Swapping side chains on a nanobody against a response regulator

A leucine on a target helix, just past a glycine-containing loop, is where side chains from the starting nanobody's CDR1 and CDR3 loops meet. The target is a response regulator from Nitrospirota. However believable they seem, all structures and binding effects here are computed, not measured.

Target sequence: MATILAVDDDEKIRELLSTLLRRKGHHVLTASHGQKGIEVFRRERPHVTILDFEMPDMDGLAVLRQIREIDPSAPVIMLTGAGTEAREQQARELGVTDFLAKGFSLHEVGAALNQVLNQPVQGVGGSPSSQRLSGGARKRT

Starting nanobody: QLQLVESGGGLVQAGGSMRLSCAASRNTIIDMVGWHRQAPGKQRELVAKIFDSYTYYADSVKGRFTISRDNTKNTVYLQMNSLKVEDTAVYYCAAESIDTFEEYWGQGTQVTVSS

The predicted pose of the binder on its target:
Amino acid sequence: MATILAVDDDEKIRELLSTLLRRKGHHVLTASHGQKGIEVFRRERPHVTILDFEMPDMDGLAVLRQIREIDPSAPVIMLTGAGTEAREQQARELGVTDFLAKGFSLHEVGAALNQVLNQPVQGVGGSPSSQRLSGGARKRT
Amino acid sequence: QLQLVESGGGLVQAGGSMRLSCAASRNTIIDMVGWHRQAPGKQRELVAKIFDSYTYYADSVKGRFTISRDNTKNTVYLQMNSLKVEDTAVYYCAAESIDTFEEYWGQGTQVTVSS
């Protein structure tokens, strides 16, 4: 079980991710805008943050920068769409863990989360894990 | 054994309209349904997806195509308006289950847009 924060202004995407991830046994937190997302992140310290680029109050890149100031190594998955290519490069420079296109398959969401949640550095309470990233590191494009 | 059956394809003139249907043969829970297309010699690409009331469209079809779902018939539709020659492709229905992450594909239906 992991705590996952979804930050996206689209209620339907928040519902999709909440339904999917809760059925997979995770605790899901949501925020409908960037400032709330930062507040929830600071307070709850989720294992993974799924973050949209476009929100009405803040650019997702600005939210990512704030997350990096709070925790430089926090796993973040960015939701991409049309016209986000330049911002994707900036997110890569900030060490984003992975990207998911908004047309994502359920399989792609599961793979991205398994890669992050099977890492030994996710803050396990001193118990060594024999699990490693299956399939290796994420490929860059 | 789940089958997805596409229907509605065929030949249409540029500027015309066409509606594709995707019906599931069983009551298996099908949570996310999408339309993909593949032109000869090209990679298959996502066209549109629907989950509940959530919809997604590729940029190349926004404003021209509409995906919708009739839960009482377990059927998903793709309404294609203002068709262009570049929309010519085999269109495939794909469905995904949240519970199993299994993905199901139809056999495809040809859409040909003539100038």

Numbering runs sequentially along each chain rather than by an antibody scheme. Target residues are always marked as such; all others belong to the binder. Each design applies script-chosen swaps to the baseline, the best design so far, and is compared with it.

Problem 1. Up, down, or flat: predicted binding after p.Met32Leu/p.Asp52Gly?

Solution. Roughly flat, so the start remains the baseline. In CDR1, leucine keeps methionine's hydrophobic contact with target Leu106 and also reaches target Ser105. In CDR2, glycine removes a negative charge near target Glu15 but makes no lasting contact itself. Easing that repulsion brings no clear gain in this pairing.

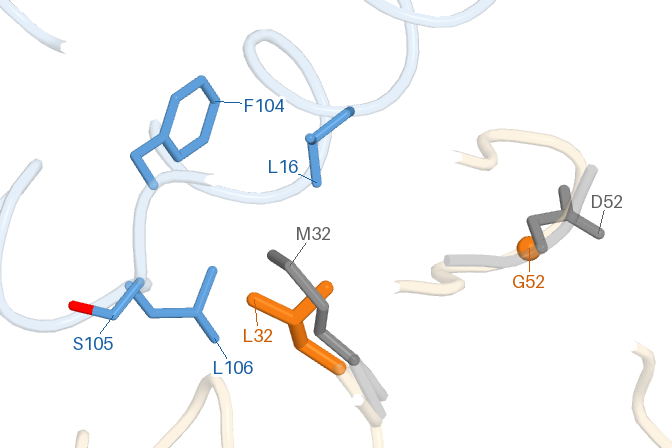
The p.Met32Leu/p.Asp52Gly swaps, with old side chains in gray, new in orange, and target Leu16, Phe104, Ser105 and Leu106 in blue. In every panel, a dashed line is a polar contact in that particular model; a bond that most other predictions lack is treated as absent in the text.

Problem 2. Is p.Glu96Met/p.Asp99Tyr a good idea or a bad idea for binding?

Solution. A bad idea; predicted binding drops sharply. In the baseline's CDR3, Glu96 rests against target Ser105 and Leu106 and hydrogen-bonds to the latter's backbone, while Asp99 only grazes target Arg23 and Lys24. Methionine lacks the oxygens that accept this bond, a possible cause, though the variant cannot be placed reliably.

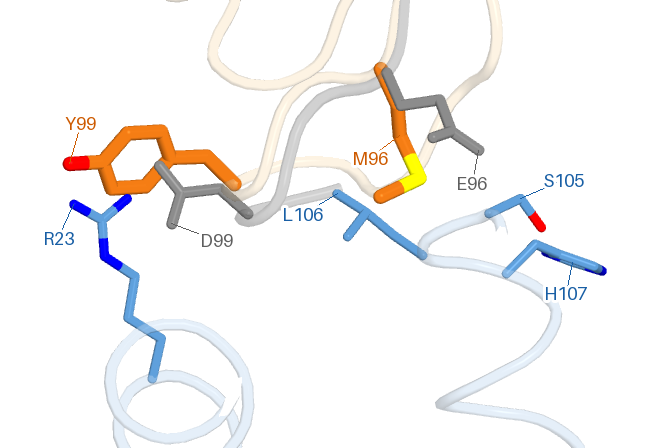
The p.Glu96Met/p.Asp99Tyr swaps, overlaid on the baseline pose, with target Arg23 and Ser105 to His107.

Problem 3. Classify the predicted effect of p.Tyr56Ser/p.Glu96Asn on binding as increased, decreased, or unchanged.

Solution. Greatly decreased, with no dependable binding geometry. Tyr56 in CDR2 normally covers target Lys102 and Gly103, which little serine probably cannot do. Asparagine at 96 can form hydrogen bonds, but it is neutral and shorter than glutamate.

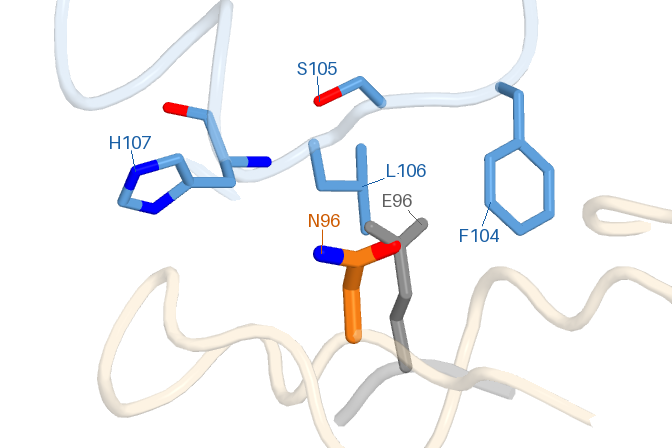
The p.Glu96Asn swap beside target Phe104 to His107.

Problem 4. Does p.Ser53Glu/p.Glu96Arg make this nanobody a better binder?

Solution. No, it is predicted to be a far worse one, and its placement is uncertain. Ser53 in CDR2 only brushes target Lys12, leaving little contact to lose. Arginine at 96 reverses the charge and offers hydrogen-bond donors where the target backbone appears to need an acceptor.

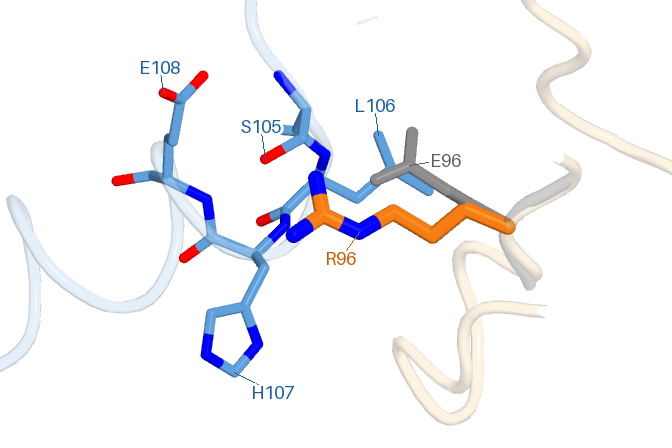
The p.Glu96Arg swap, overlaid on the baseline pose, with target Ser105 to Glu108.

Problem 5. Up, down, or flat: modelled binding after p.Glu96Thr/p.Ile98Trp?

Solution. Far down. Ile98 in CDR3 nestles among target Leu20, Arg23 and Leu106, where tryptophan may be too bulky. Threonine at 96 may fall short of the target backbone. Without a trustworthy model of the new complex, both explanations remain inferences.

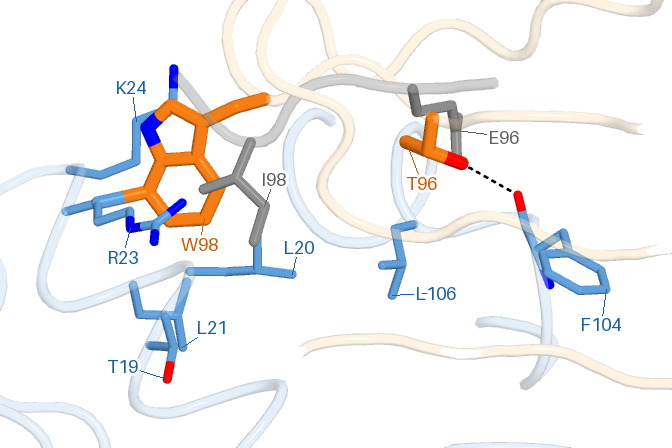
The p.Glu96Thr/p.Ile98Trp swaps near target Leu20, Arg23, Lys24 and Leu106.

Problem 6. Consider p.Glu96Val/p.Ser97Arg: good idea or bad idea for binding?

Solution. A bad idea; computed binding falls steeply, and no clear arrangement emerges. Valine's side chain cannot reproduce the hydrogen bond of Glu96. Next door, arginine puts bulk and charge where Ser97 only skims target Leu106.

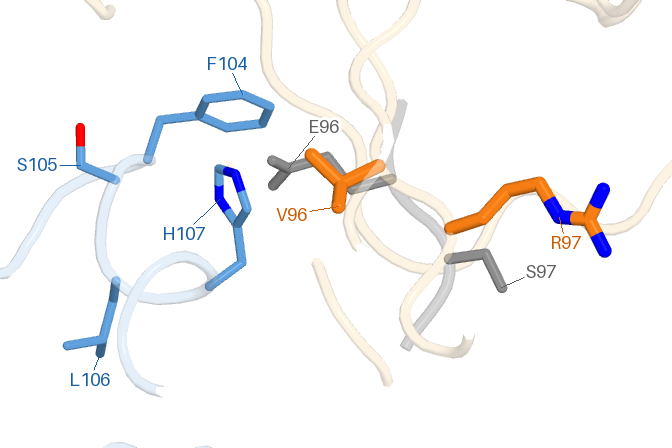
The p.Glu96Val/p.Ser97Arg swaps with target Phe104 to His107.

Problem 7. Is predicted binding increased, decreased, or unchanged by p.Tyr54Glu/p.Ile98Gln?

Solution. Decreased, by a wide margin. The Tyr54 ring in CDR2 lies against target Lys12, Ile13 and Leu16, while Ile98 meets the same helix farther along. The new contacts are unresolved, but polar replacements plausibly cover these largely nonpolar surfaces poorly.

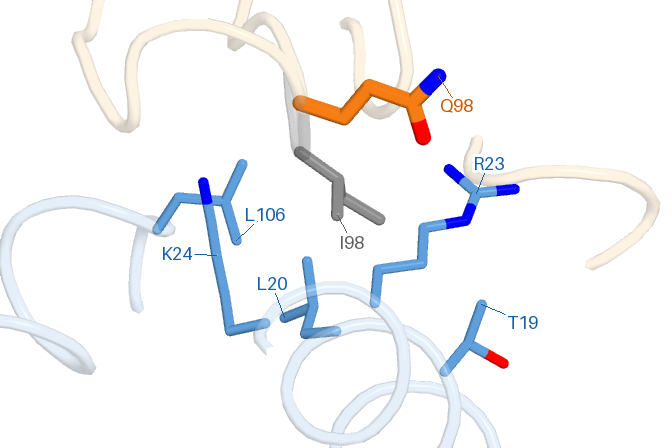
The p.Ile98Gln swap among target Thr19, Leu20, Arg23, Lys24 and Leu106.

Problem 8. Does p.Glu96Phe/p.Asp99Trp make a better binder?

Solution. No, a much worse one is expected, with no convincing fit to the target. Large aromatics replace both CDR3 acids, and phenylalanine cannot keep the hydrogen bond to target Leu106. Every Glu96 replacement so far accompanies a large loss, which implicates glutamate, although it is never swapped alone.

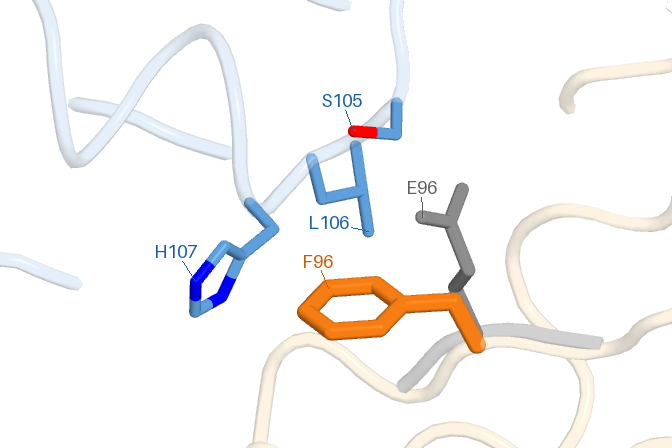
The p.Glu96Phe swap, overlaid on the baseline pose, with target Ser105, Leu106 and His107.

Problem 9. Up, down, or flat: computed binding after p.Met32His/p.Tyr54Glu?

Solution. Down heavily, leaving the pose in doubt. Histidine puts a polar ring where flexible methionine meets target Leu106. Glutamate at 54 might attract target Lys12, but it gives up the aromatic surface against target Ile13 and Leu16.

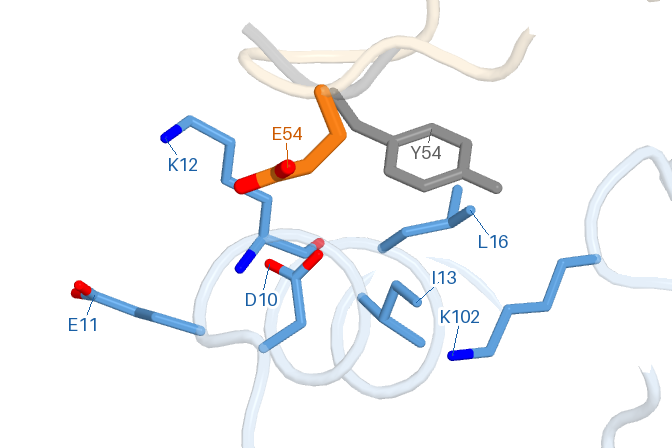
The p.Tyr54Glu swap, overlaid on the baseline pose, near target Lys12, Ile13 and Leu16.

Problem 10. How about p.Met32Tyr/p.Lys49Met: good idea or bad idea?

Solution. A bad idea; predicted binding drops. Lys49 in CDR2 hydrogen-bonds to the backbone of target Gly103 and Phe104, and methionine has no side-chain amine to do so. Tyrosine at 32 may also crowd target Leu106, but the variant's structure is too uncertain to tell.

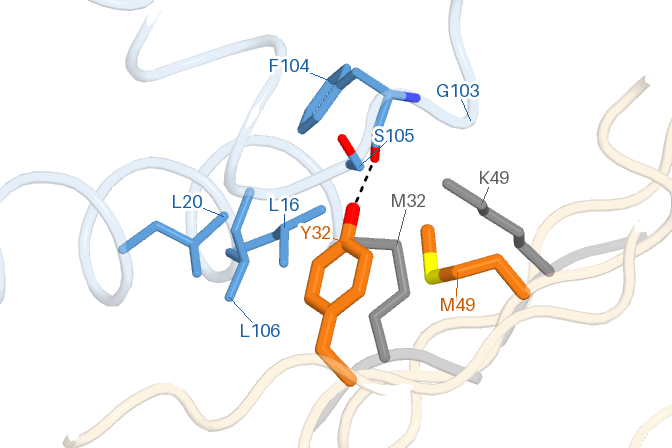
The p.Met32Tyr/p.Lys49Met swaps with target Leu16, Leu20 and Gly103 to Leu106.

Problem 11. Classify modelled binding after p.Tyr54Gln/p.Ile98Gln as increased, decreased, or unchanged.

Solution. Strongly decreased, again without a reliable pose. This repeats design 7 with a neutral residue at 54, so negative charge alone is unlikely to explain that loss. Poorer packing around target Leu16, target Leu20 or both would fit the two results.

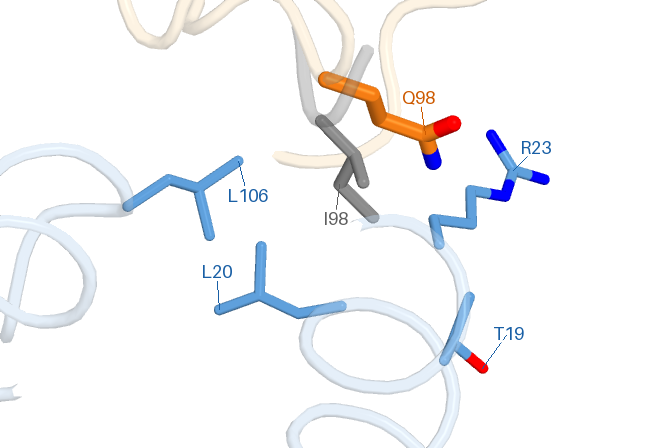
The p.Ile98Gln swap, overlaid on the baseline pose, with target Thr19, Leu20, Arg23 and Leu106.

Problem 12. Does p.Ser53Asp/p.Tyr56Asp improve this binder?

Solution. No, it is predicted to be worse, and the start is still the baseline. Aspartate at 53 could complement target Lys12, but no settled pose supports this. As in design 3, removing the Tyr56 ring probably uncovers target Lys102 and Gly103.

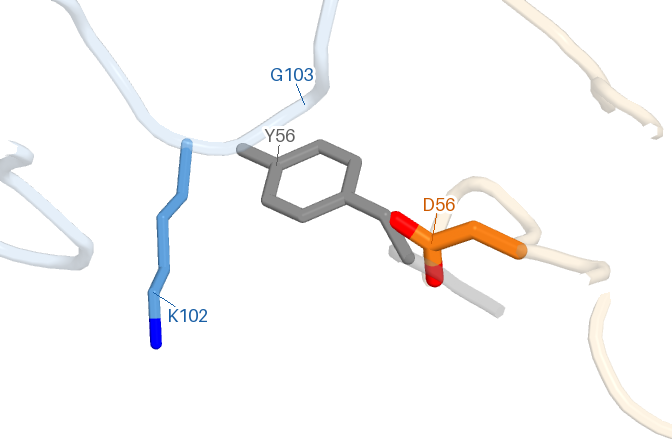
The p.Tyr56Asp swap beside target Lys102 and Gly103.

Problem 13. Up, down, or flat: predicted binding after p.Ser53Phe/p.Phe101Asp?

Solution. Up, and both swaps enter the baseline. In CDR3, Phe101 leans on target Lys24, Leu106, His107 and Gly110; aspartate trades that packing for a salt bridge with target Lys24. Phe53, like the serine before it, hardly reaches target Lys12. Charge pairing is therefore the likelier explanation, though the swaps are not tested separately.

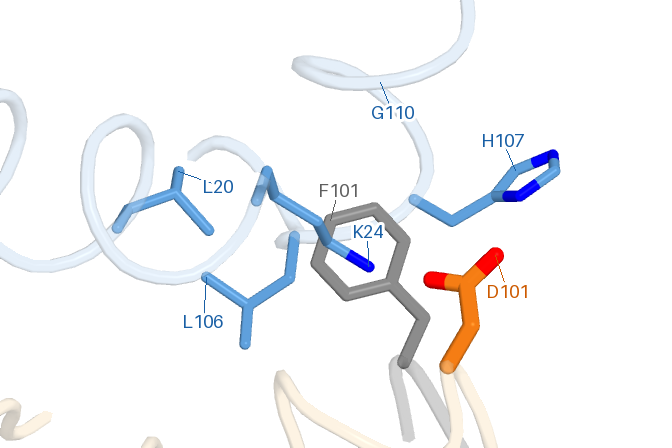
The p.Phe101Asp swap with target Leu20, Lys24, Leu106, His107 and Gly110.

Problem 14. Is p.Tyr54Phe/p.Ile98Asp a good idea or a bad idea for binding?

Solution. A bad idea; expected affinity plunges, and neither swap is kept. In this baseline Ile98 contacts target Leu20, Arg23, Lys24 and Leu106, and its backbone hydrogen-bonds to that lysine. Despite the positive neighbours, aspartate may bury a charge against the leucines. Position 54 loses only a hydroxyl, but with no credible pose that loss cannot be dismissed.

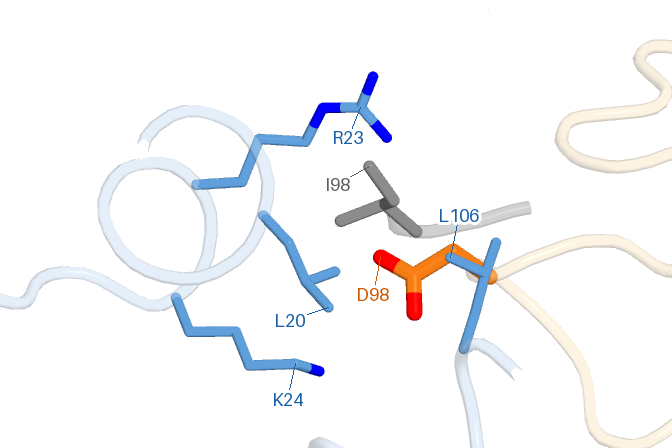
The p.Ile98Asp swap among target Leu20, Arg23, Lys24 and Leu106.

Problem 15. Classify the computed effect of p.Asp52Gly/p.Phe53Ser on binding as increased, decreased, or unchanged.

Solution. Increased, making this the baseline. Gly52 removes the acid near target Glu15, and the restored Ser53 now sits against target Lys12. Elsewhere, Glu96 gains a hydrogen bond to the backbone of target His107, while Asp101 loses its salt bridge and hydrogen-bonds to that histidine. Reduced repulsion may help, yet design 1 also contains Gly52 and is flat, so the accompanying residues seem to matter.

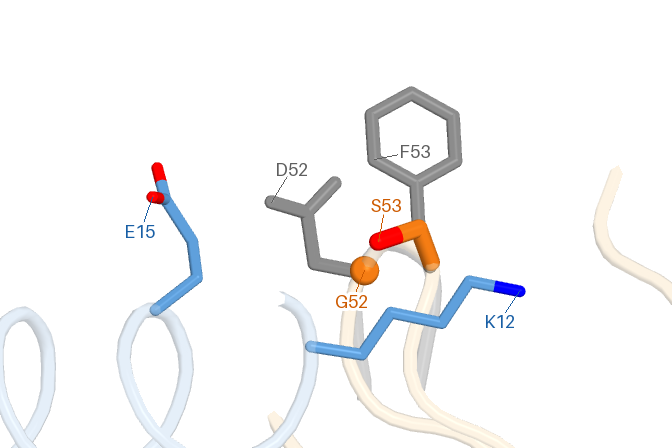
The p.Asp52Gly/p.Phe53Ser swaps beside target Lys12 and Glu15.

Problem 16. Does p.Ile29Asp/p.Asp101Gly make this a better binder?

Solution. No, predicted binding is about the same, and the baseline stays. Position 29 in CDR1 has no persistent target contact before or after. Gly101 gives up the hydrogen bond to target His107, and Glu96 loses its bond to that residue's backbone, suggesting that both bonds are dispensable.

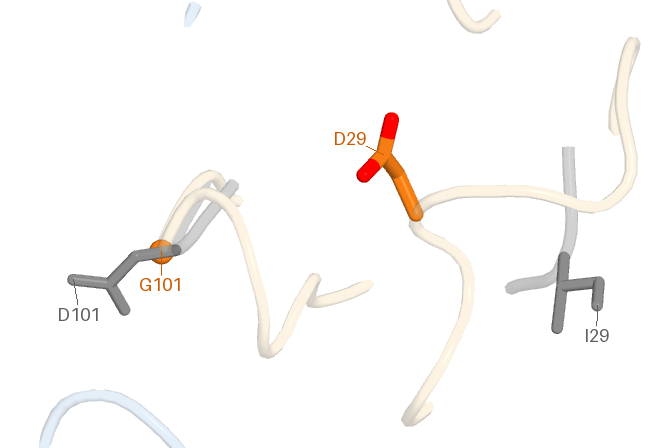
The p.Ile29Asp/p.Asp101Gly swaps, with the old binder overlaid on the new pose and no target residue near enough to draw.

Problem 17. Up, down, or flat: modelled binding after p.Ile98Val/p.Asp99Asn?

Solution. Down, so both swaps are dropped. The smaller valine still meets target Leu20 and Arg23 but loses isoleucine's packing and backbone hydrogen bond with target Lys24. Asp99 forms a salt bridge with target Arg23 in this baseline, whereas neutral asparagine makes only glancing contact. Either conservative change could account for the decline.

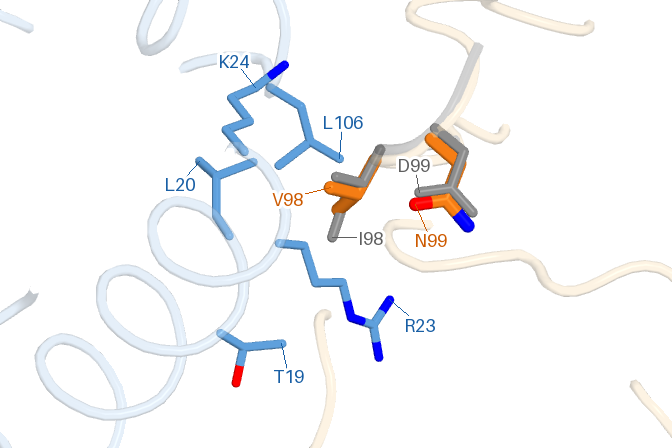
The p.Ile98Val/p.Asp99Asn swaps with target Thr19, Leu20, Arg23, Lys24 and Leu106.

Problem 18. Consider p.Phe51Asp/p.Asp101Asn: good idea or bad idea for binding?

Solution. A bad idea; predicted binding drops greatly, and the baseline stands. Phe51 in CDR2 spans target Leu16, Thr19 and Leu106, while aspartate keeps only target Leu16. Asn101 hydrogen-bonds to target Lys24 and still engages target His107, and Met32 and Ile98 pick up target Leu16 and Leu106, respectively. Since position 101 tolerates glycine in design 16, replacing the ring at 51 with a charge is the likelier cause.

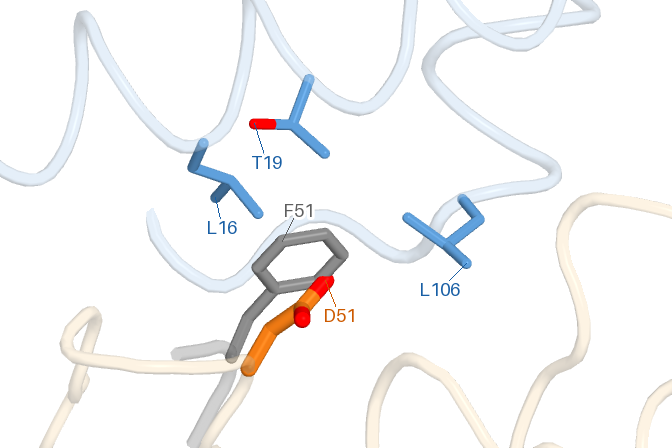
The p.Phe51Asp swap against target Leu16, Thr19 and Leu106.

Design 15 is the best overall. It differs from the start by p.Asp52Gly/p.Phe101Asp and is predicted to bind far better, with a confidently modelled interface.

Final sequence: QLQLVESGGGLVQAGGSMRLSCAASRNTIIDMVGWHRQAPGKQRELVAKIFGSYTYYADSVKGRFTISRDNTKNTVYLQMNSLKVEDTAVYYCAAESIDTDEEYWGQGTQVTVSS

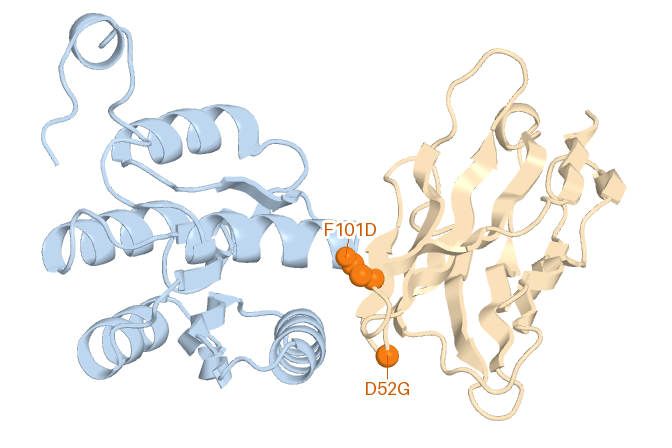
The whole final complex, with the target pale blue, the binder pale orange, and side chains that differ from the start as orange spheres.

Because the swaps come in pairs, what this target wants at each position is an inference. Over its helical surface, the predictions favor nonpolar cover: aromatic Phe51 and Tyr54 around target Leu16, branched Ile98 against target Leu20, and methionine or leucine at 32 against target Leu106. Along the target loop, they favor the Tyr56 ring and partners for the backbone, with Lys49 donating hydrogen bonds to target Gly103 and Phe104, and Glu96 accepting from target Leu106 just beyond.

Around this core, the favored design sets the acids Asp31 and Asp99 against target Arg23 and has no acid at 52 facing target Glu15. Position 101 does about equally well with aspartate or glycine. The predictions argue against replacing Glu96 or Lys49, removing the rings at 51, 54 or 56, and making 98 polar or oversized, even where a nearby target charge makes an acid look tempting.